Tuning a minibinder against a DUF4254 domain-containing protein

The target is a DUF4254 domain-containing protein from Cytophagia.

Target sequence: MEITDVPENETDERILHTLELIRRWHNVLAMHQNAPEPSELAIAQYTDLITELTAKLAELIEARYGLTLELKPAKPKQTA

Starting binder: SKEEEIELAPAKYFAKLNAVEEFVTNPEAREAVKEAGEKGEAVTADVMVMGRPFPVTVKQTLDGILSIEVN

Predicted structure:
């Protein structure tokens, strides 16, 4: 049973590990997005996985710091 | 352009993740964000991703929201 009241250093370790997993899956997603024939299914699957991990990150941040994490999407830029 | 967005979007997302990591690992960063939030302000700093600086704004609201945005 996973408990939100784990020791602070262990929760920090889980946060850092979750961040690394998100980075790794983002790199995999980018590979699929840049492929010559991108697979919509693969892109959706990795996007869902990243979303799930981001939700886990937010849970850990709330457990550790009592804060609601909001990672705002990057604003699109107009073509120069 | 779509090609430019694709190339920049992972780096901007990584900049946000790096900002979270800094918040977790640096107590002085946490204090600076908290102090700014008590004044209704945010902290903006350059976060490096693959050798490029991305300005990231971190705000802790009085309602307890930790908001992270790449400018």
């Amino acid at each position: 049973m996973e408990i939100t009241d784990v020791p602070e250093n262990e929760t920090d370790e889980r946060i850092l590990h979750t961040l690394e997993l998100i980075r790794r899956w983002h790199n995999v997603l980018a590979m699929h997005q840049n492929a010559p024939e991108p697979s919509e299914l693969a892109i959706a699957q990795y996007t869902d996985l990243i979303t799930e991990l981001t939700a886990k990150l937010a849970e850990l941040i709330e457990a550790r710091y009592g804060l609601t994490l909001e990672l705002k999407p990057a604003k699109p830029k107009q073509t120069a | 352009s779509k090609e430019e967005e694709i190339e920049l979007a992972p780096a901007k997302y990584f900049a946000k993740l790096n900002a979270v990591e800094e918040f977790v690992t640096n107590p002085e960063a946490r204090e600076a964000v908290k102090e700014a939030g008590e004044k209704g302000e945010a902290v903006t700093a350059d976060v490096m991703v693959m050798g490029r600086p991305f300005p990231v704004t971190v705000k802790q609201t009085l309602d307890g929201i930790l908001s992270i945005e790449v400018n």

All structures and binding outcomes here are predictions, with no affinity measurements behind them.

Candidate 1 carries P10K, F14L and V20I in the binder's first helix, and the modelled interface improves. Where proline only grazed target A30, K10 lies against target H26 and N27 and hydrogen bonds to N27. L14 gives up those same residues but keeps target R23, while the larger I20 adds target L69 to its contact with L19. Removing a helical proline and filling hydrophobic space could both help, though their effects cannot be separated. This becomes the running best.

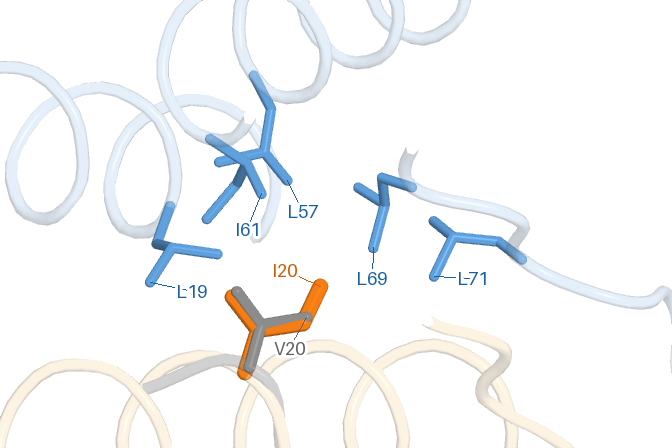
V20I near target L19, L57, I61, L69 and L71, with the old side chain gray, the new one orange and the target's residues blue. Each close-up shows one of several predicted models, with close polar atoms joined by dashes; the discussion ignores those that don't recur across predictions.

Candidate 2 adds I6V and N18D in the same helix and is expected to enhance affinity. V6 touches target A30, Q33 and N34, just as isoleucine did. D18 turns a hydrogen bond with target R23 into a salt bridge, joining binder E21 at that arginine. The charge pairing seems the likelier cause, and both mutations are carried forward.

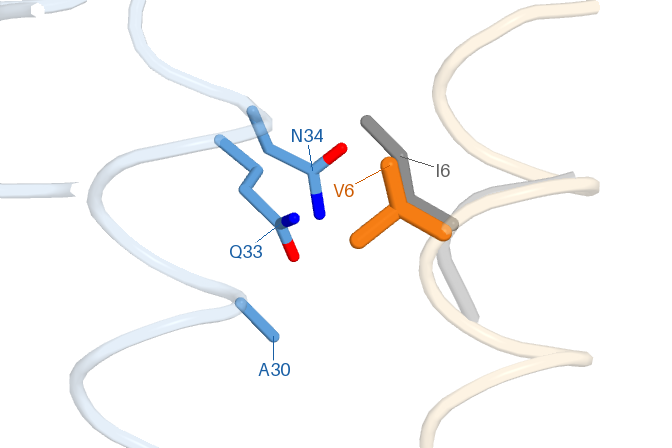
I6V beside target A30, Q33 and N34.

Candidate 3 tries Y13M and L14M, and predicted binding is essentially unchanged. M13 keeps target H26 but loses the tyrosine's contacts with I22 and I50 and its hydrogen bond to T54. M14 rests on target R23 as leucine did. The tyrosine may contribute less than its contacts suggest. Neither mutation is kept.

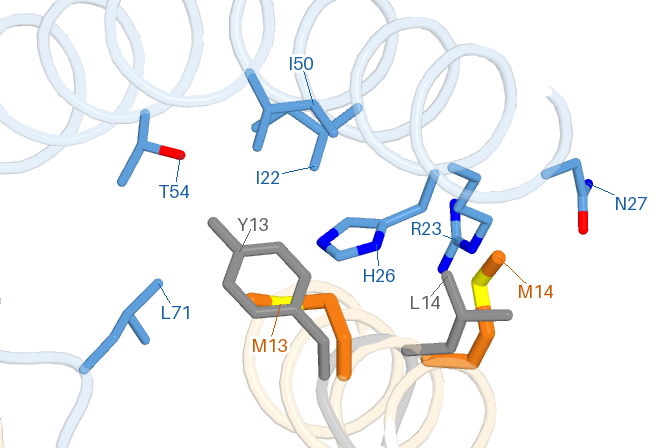
Y13M and L14M with target I22, R23, H26, I50 and T54.

With V6H and I68Y, candidate 4 is less likely to bind, by the model. H6 only skims the target patch that valine sat against. In the binder's third strand, I68 had touched target L71 and made backbone hydrogen bonds to E70 and K72, whereas Y68 loses these and meets target L69 instead. A bulky ring may pull the paired strands apart. Candidate 2 remains the running best.

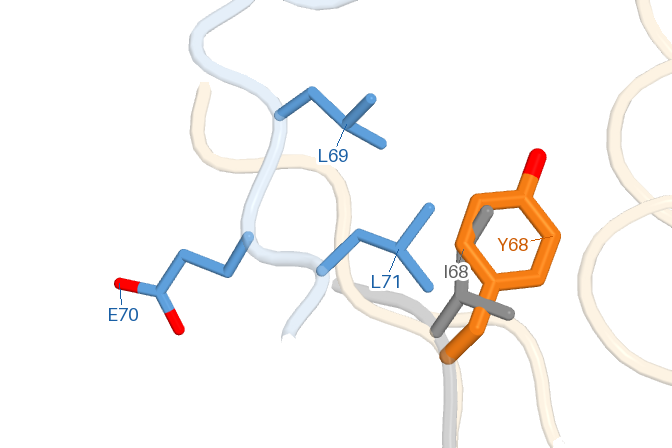
I68Y alongside target L69, E70 and L71.

Candidate 5 combines K12L, K16V and E69I, and the predicted effect is negative. On the first helix, L12 still touches target A74, but V16 trades the lysine's hydrogen bond to the target K72 backbone for contact with L71. On the third strand, I69 keeps target K72 and loses the salt bridge to K75. Nonpolar contact apparently fails to repay the lost polar interactions, and the mutations are dropped.

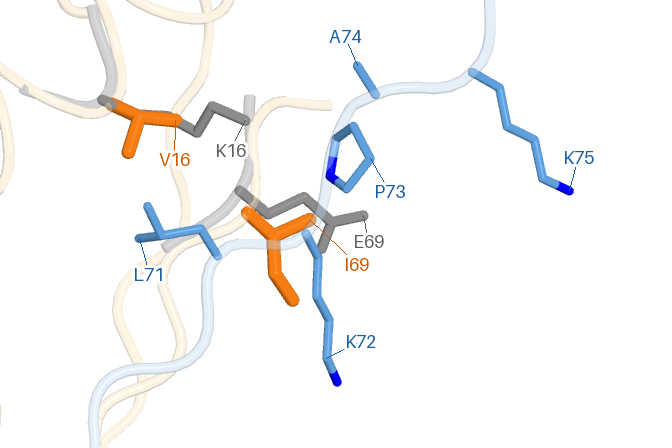
K16V and E69I with the target stretch from L71 to K75.

Candidate 6 pairs K10L with E69I, and the modelled interface deteriorates sharply. L10 stays on target H26 but cannot hydrogen bond to N27, and I69 now has no lasting contact. The drop exceeds that of candidate 5, which shares E69I, hinting that binder K10 matters. The running best stands.

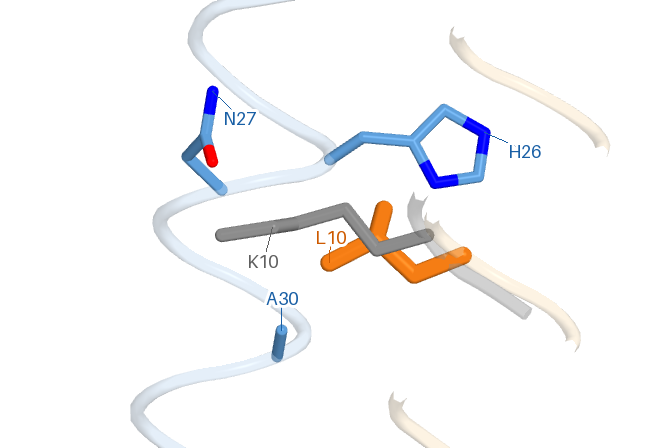
K10L near target H26, N27 and A30.

In candidate 7, Y13L, L17T and N71F reduce predicted binding. L13 retains target I22 and H26 but loses I50 and T54. T17 gains hydrogen bonding to target R23 while letting go of I22, and the binder's terminal F71 finds no steady partner. Since candidate 3 tolerated losing the tyrosine, a small polar residue at the largely hydrophobic position 17 is the main suspect. None is retained.

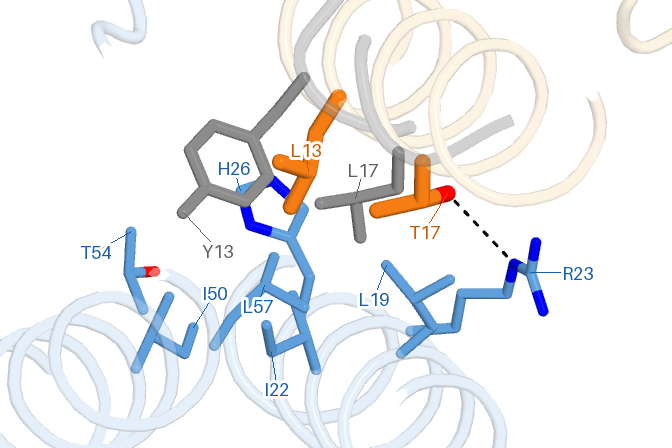
L17T and Y13L among target L19, I22, R23, H26, I50 and T54.

Candidate 8 introduces V6M and E69Q and is expected to reduce affinity. M6 holds target Q33 but loses A30 and N34. Q69 still touches target K72 and K75 and gains a hydrogen bond to the P73 backbone, but a neutral amide cannot form the salt bridge. Either loss could be responsible, and candidate 2 stays in place.

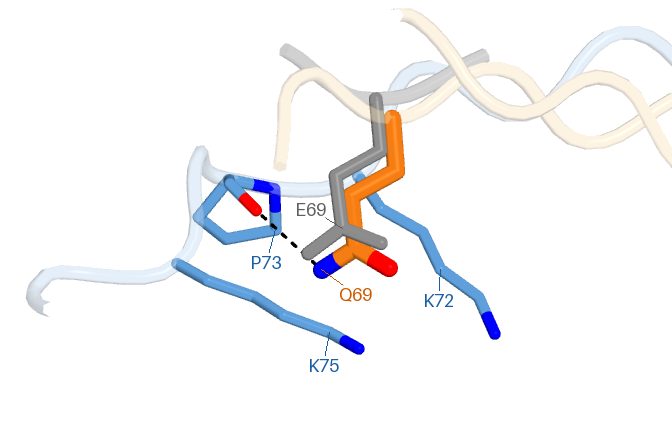
E69Q beside target K72, P73 and K75.

For candidate 9, L17I and Q60A leave predicted binding about level. I17 meets target L19, I22 and R23 as leucine did, so a similar aliphatic side chain seems acceptable. A60, in the binder's second strand, loses target L67 at no evident cost. The running best does not change.

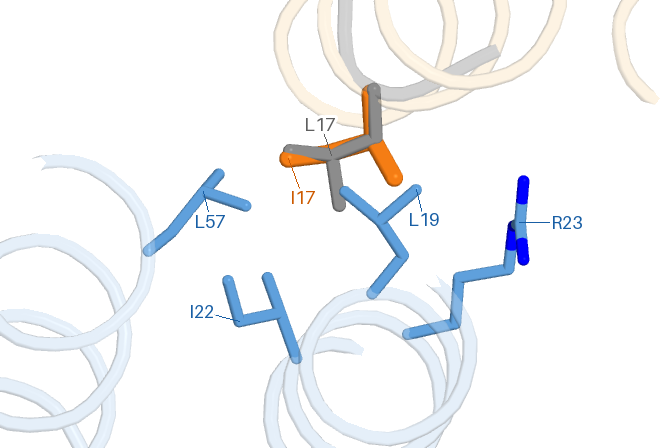
L17I with target L19, I22, R23 and L57.

Candidate 10 carries K12Q, I20S and G64A, and the predicted effect is strongly negative. The binder can no longer be placed reliably, so its new contacts are unknown. Previously K12 touched target A74, I20 sat against target L19 and L69, and G64 made a backbone hydrogen bond to target T68. Serine would leave a hydrophobic site underfilled, and alanine might strain a backbone shape suited to glycine, but both explanations are inferences. The set is discarded.

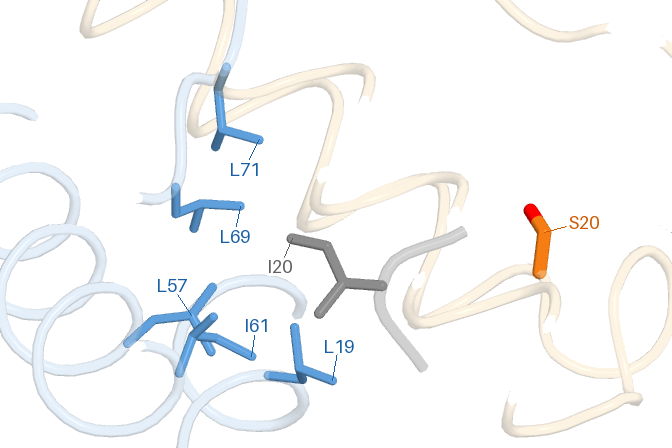
I20S, with the variant superimposed on the earlier design's pose, near target L19, L57, I61, L69 and L71.

With E7K, S67P and E69Q, candidate 11 is far less likely to bind, by the model. K7 loses the glutamate's hydrogen bond to target N34, Q69 disengages from target K72 and K75, and the binder shifts. Its position 67 makes little contact before or after, but proline lacks a backbone NH and could distort the pairing strand. These mutations are also left behind.

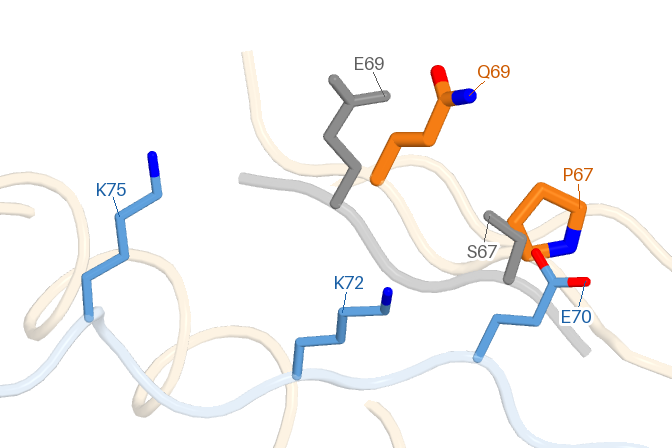
S67P and E69Q with target E70, K72 and K75.

Candidate 12 makes Y13A and V47K, and predicted binding is improved. A13 keeps only target H26, giving up I22, I50 and T54, while binder K10 gains contact with target A30. Position 47, in the binder's first strand, has no stable target contact as either valine or lysine. The contacts do not readily explain the gain. This is the new running best.

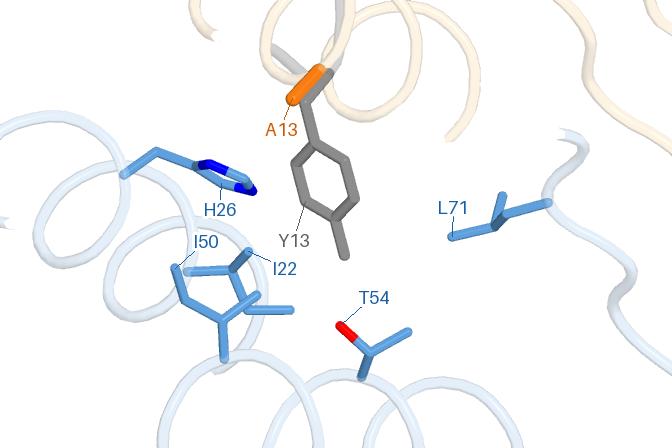
Y13A near target I22, H26, I50 and T54.

Candidate 13 brings L14E, D18Y and V24L to the first helix and is expected to reduce affinity greatly. E14 still lies against target R23 but forms no salt bridge, while Y18 loses the one aspartate had. L24 adds target Y65 to its contact with I15. The lost charge pair is a plausible cause, and an acid at binder position 14 does not appear to replace it. Candidate 12 is retained.

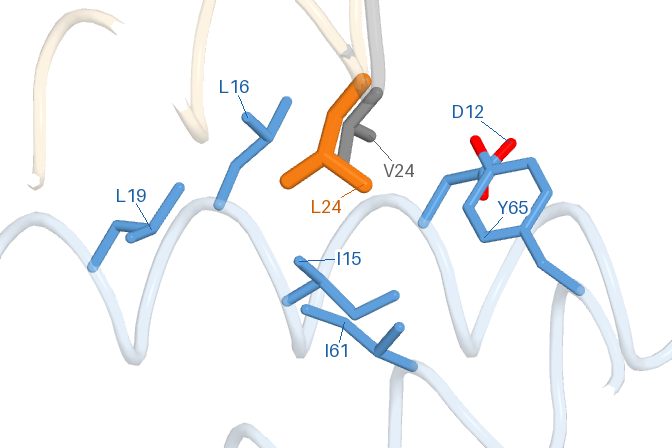
V24L among target I15, L16, L19, I61 and Y65.

In candidate 14, I65K and L66A alter the third strand, and the modelled interface deteriorates badly. K65 leaves target E70 and only brushes T68. A66 preserves the backbone hydrogen bonds to target T68 and E70 and the contact with L67, but both it and binder I20 lose target L69. Strand pairing seems to need hydrophobic side chains to support it. Neither mutation goes forward.

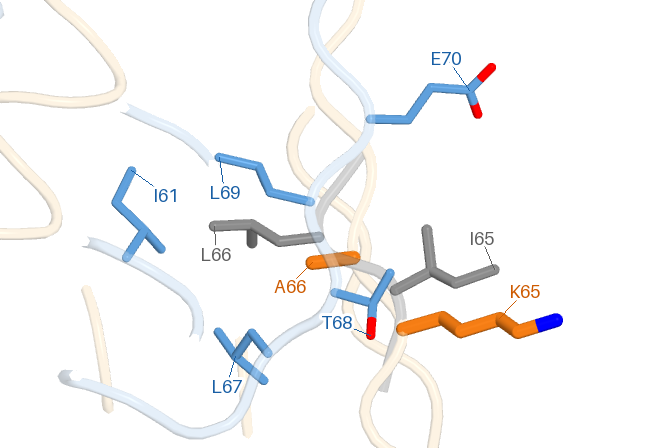
L66A and I65K beside target L67, T68, L69 and E70.

Candidate 15 tries E3V and A13Y, with a roughly neutral predicted effect. V3 touches target N34 as glutamate did. The restored tyrosine regains target I22, I50 and the T54 hydrogen bond, while binder L17 loses target R23. Extra contacts at binder position 13 again bring no clear benefit, which cautions against crediting alanine alone for candidate 12. That candidate remains the running best.

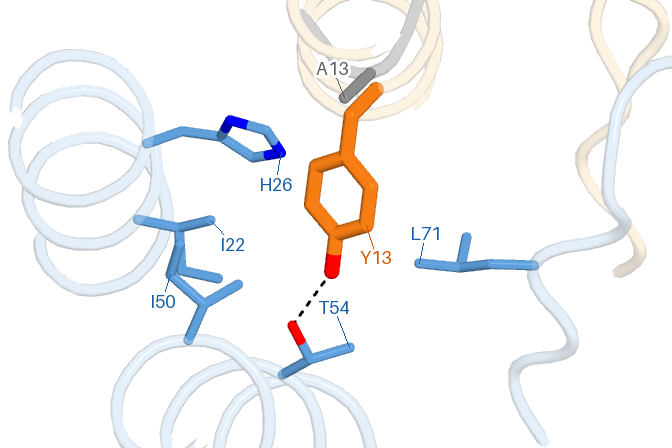
A13Y with target I22, H26, I50 and T54.

Candidate 16 combines E3Y, I65S and I68W, and predicted binding is reduced. Y3 stays on target N34, and S65 exchanges packing against target E70 for a hydrogen bond. W68 repeats the behavior of Y68, touching target L69 while losing L71 and the backbone bonds to E70 and K72. The recurrence suggests that large aromatics fit poorly here, although neither was tested alone. The mutations are not kept.

The overall best is candidate 12, which carries I6V, P10K, Y13A, F14L, N18D, V20I and V47K. Its interface is confidently modelled, and its predicted binding is far better than that of the starting binder.

Final binder: SKEEEVELAKAKALAKLDAIEEFVTNPEAREAVKEAGEKGEAVTADKMVMGRPFPVTVKQTLDGILSIEVN

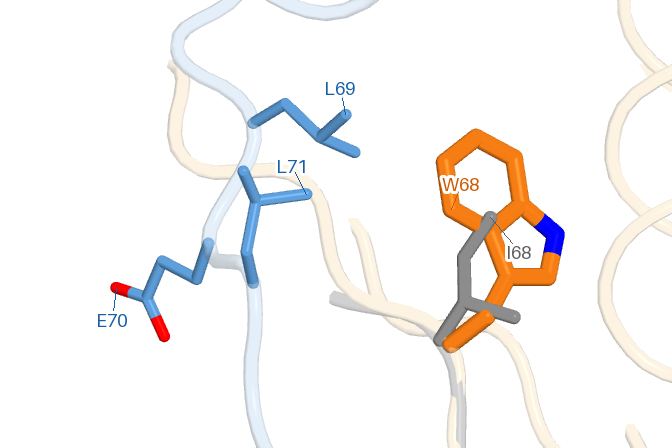
I68W from candidate 16 alongside target L69, E70 and L71.



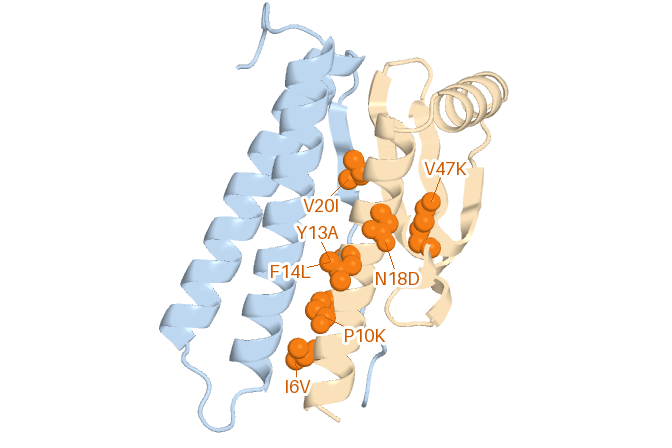
The whole final complex, with the target pale blue, the binder pale orange and side chains that differ from the start as orange spheres.

For this target, the predictions favor a binder that lays a helix along target residues I15 to N34 and pairs a strand with target T68 to K72. Because mutations came in groups, the preferences at single positions are inferred. On the binder's helix, they point to leucine or isoleucine at 17 and isoleucine at 20 around target L19, acids at 18 and 21 for target R23, lysine at 10 for target N27, and a compact branched residue at 6. Binder position 13 does not seem to need a large side chain.

On the binder's strand, the predictions favor keeping G64, aliphatic residues at 65, 66 and 68, and glutamate at 69 near target K72 and K75, although its salt bridge is absent from the final model. They argue against aromatics at binder position 68, proline within the pairing strand, small polar residues at 17 or 20, and exchanging K10, K16, D18 or E69 for hydrophobic side chains.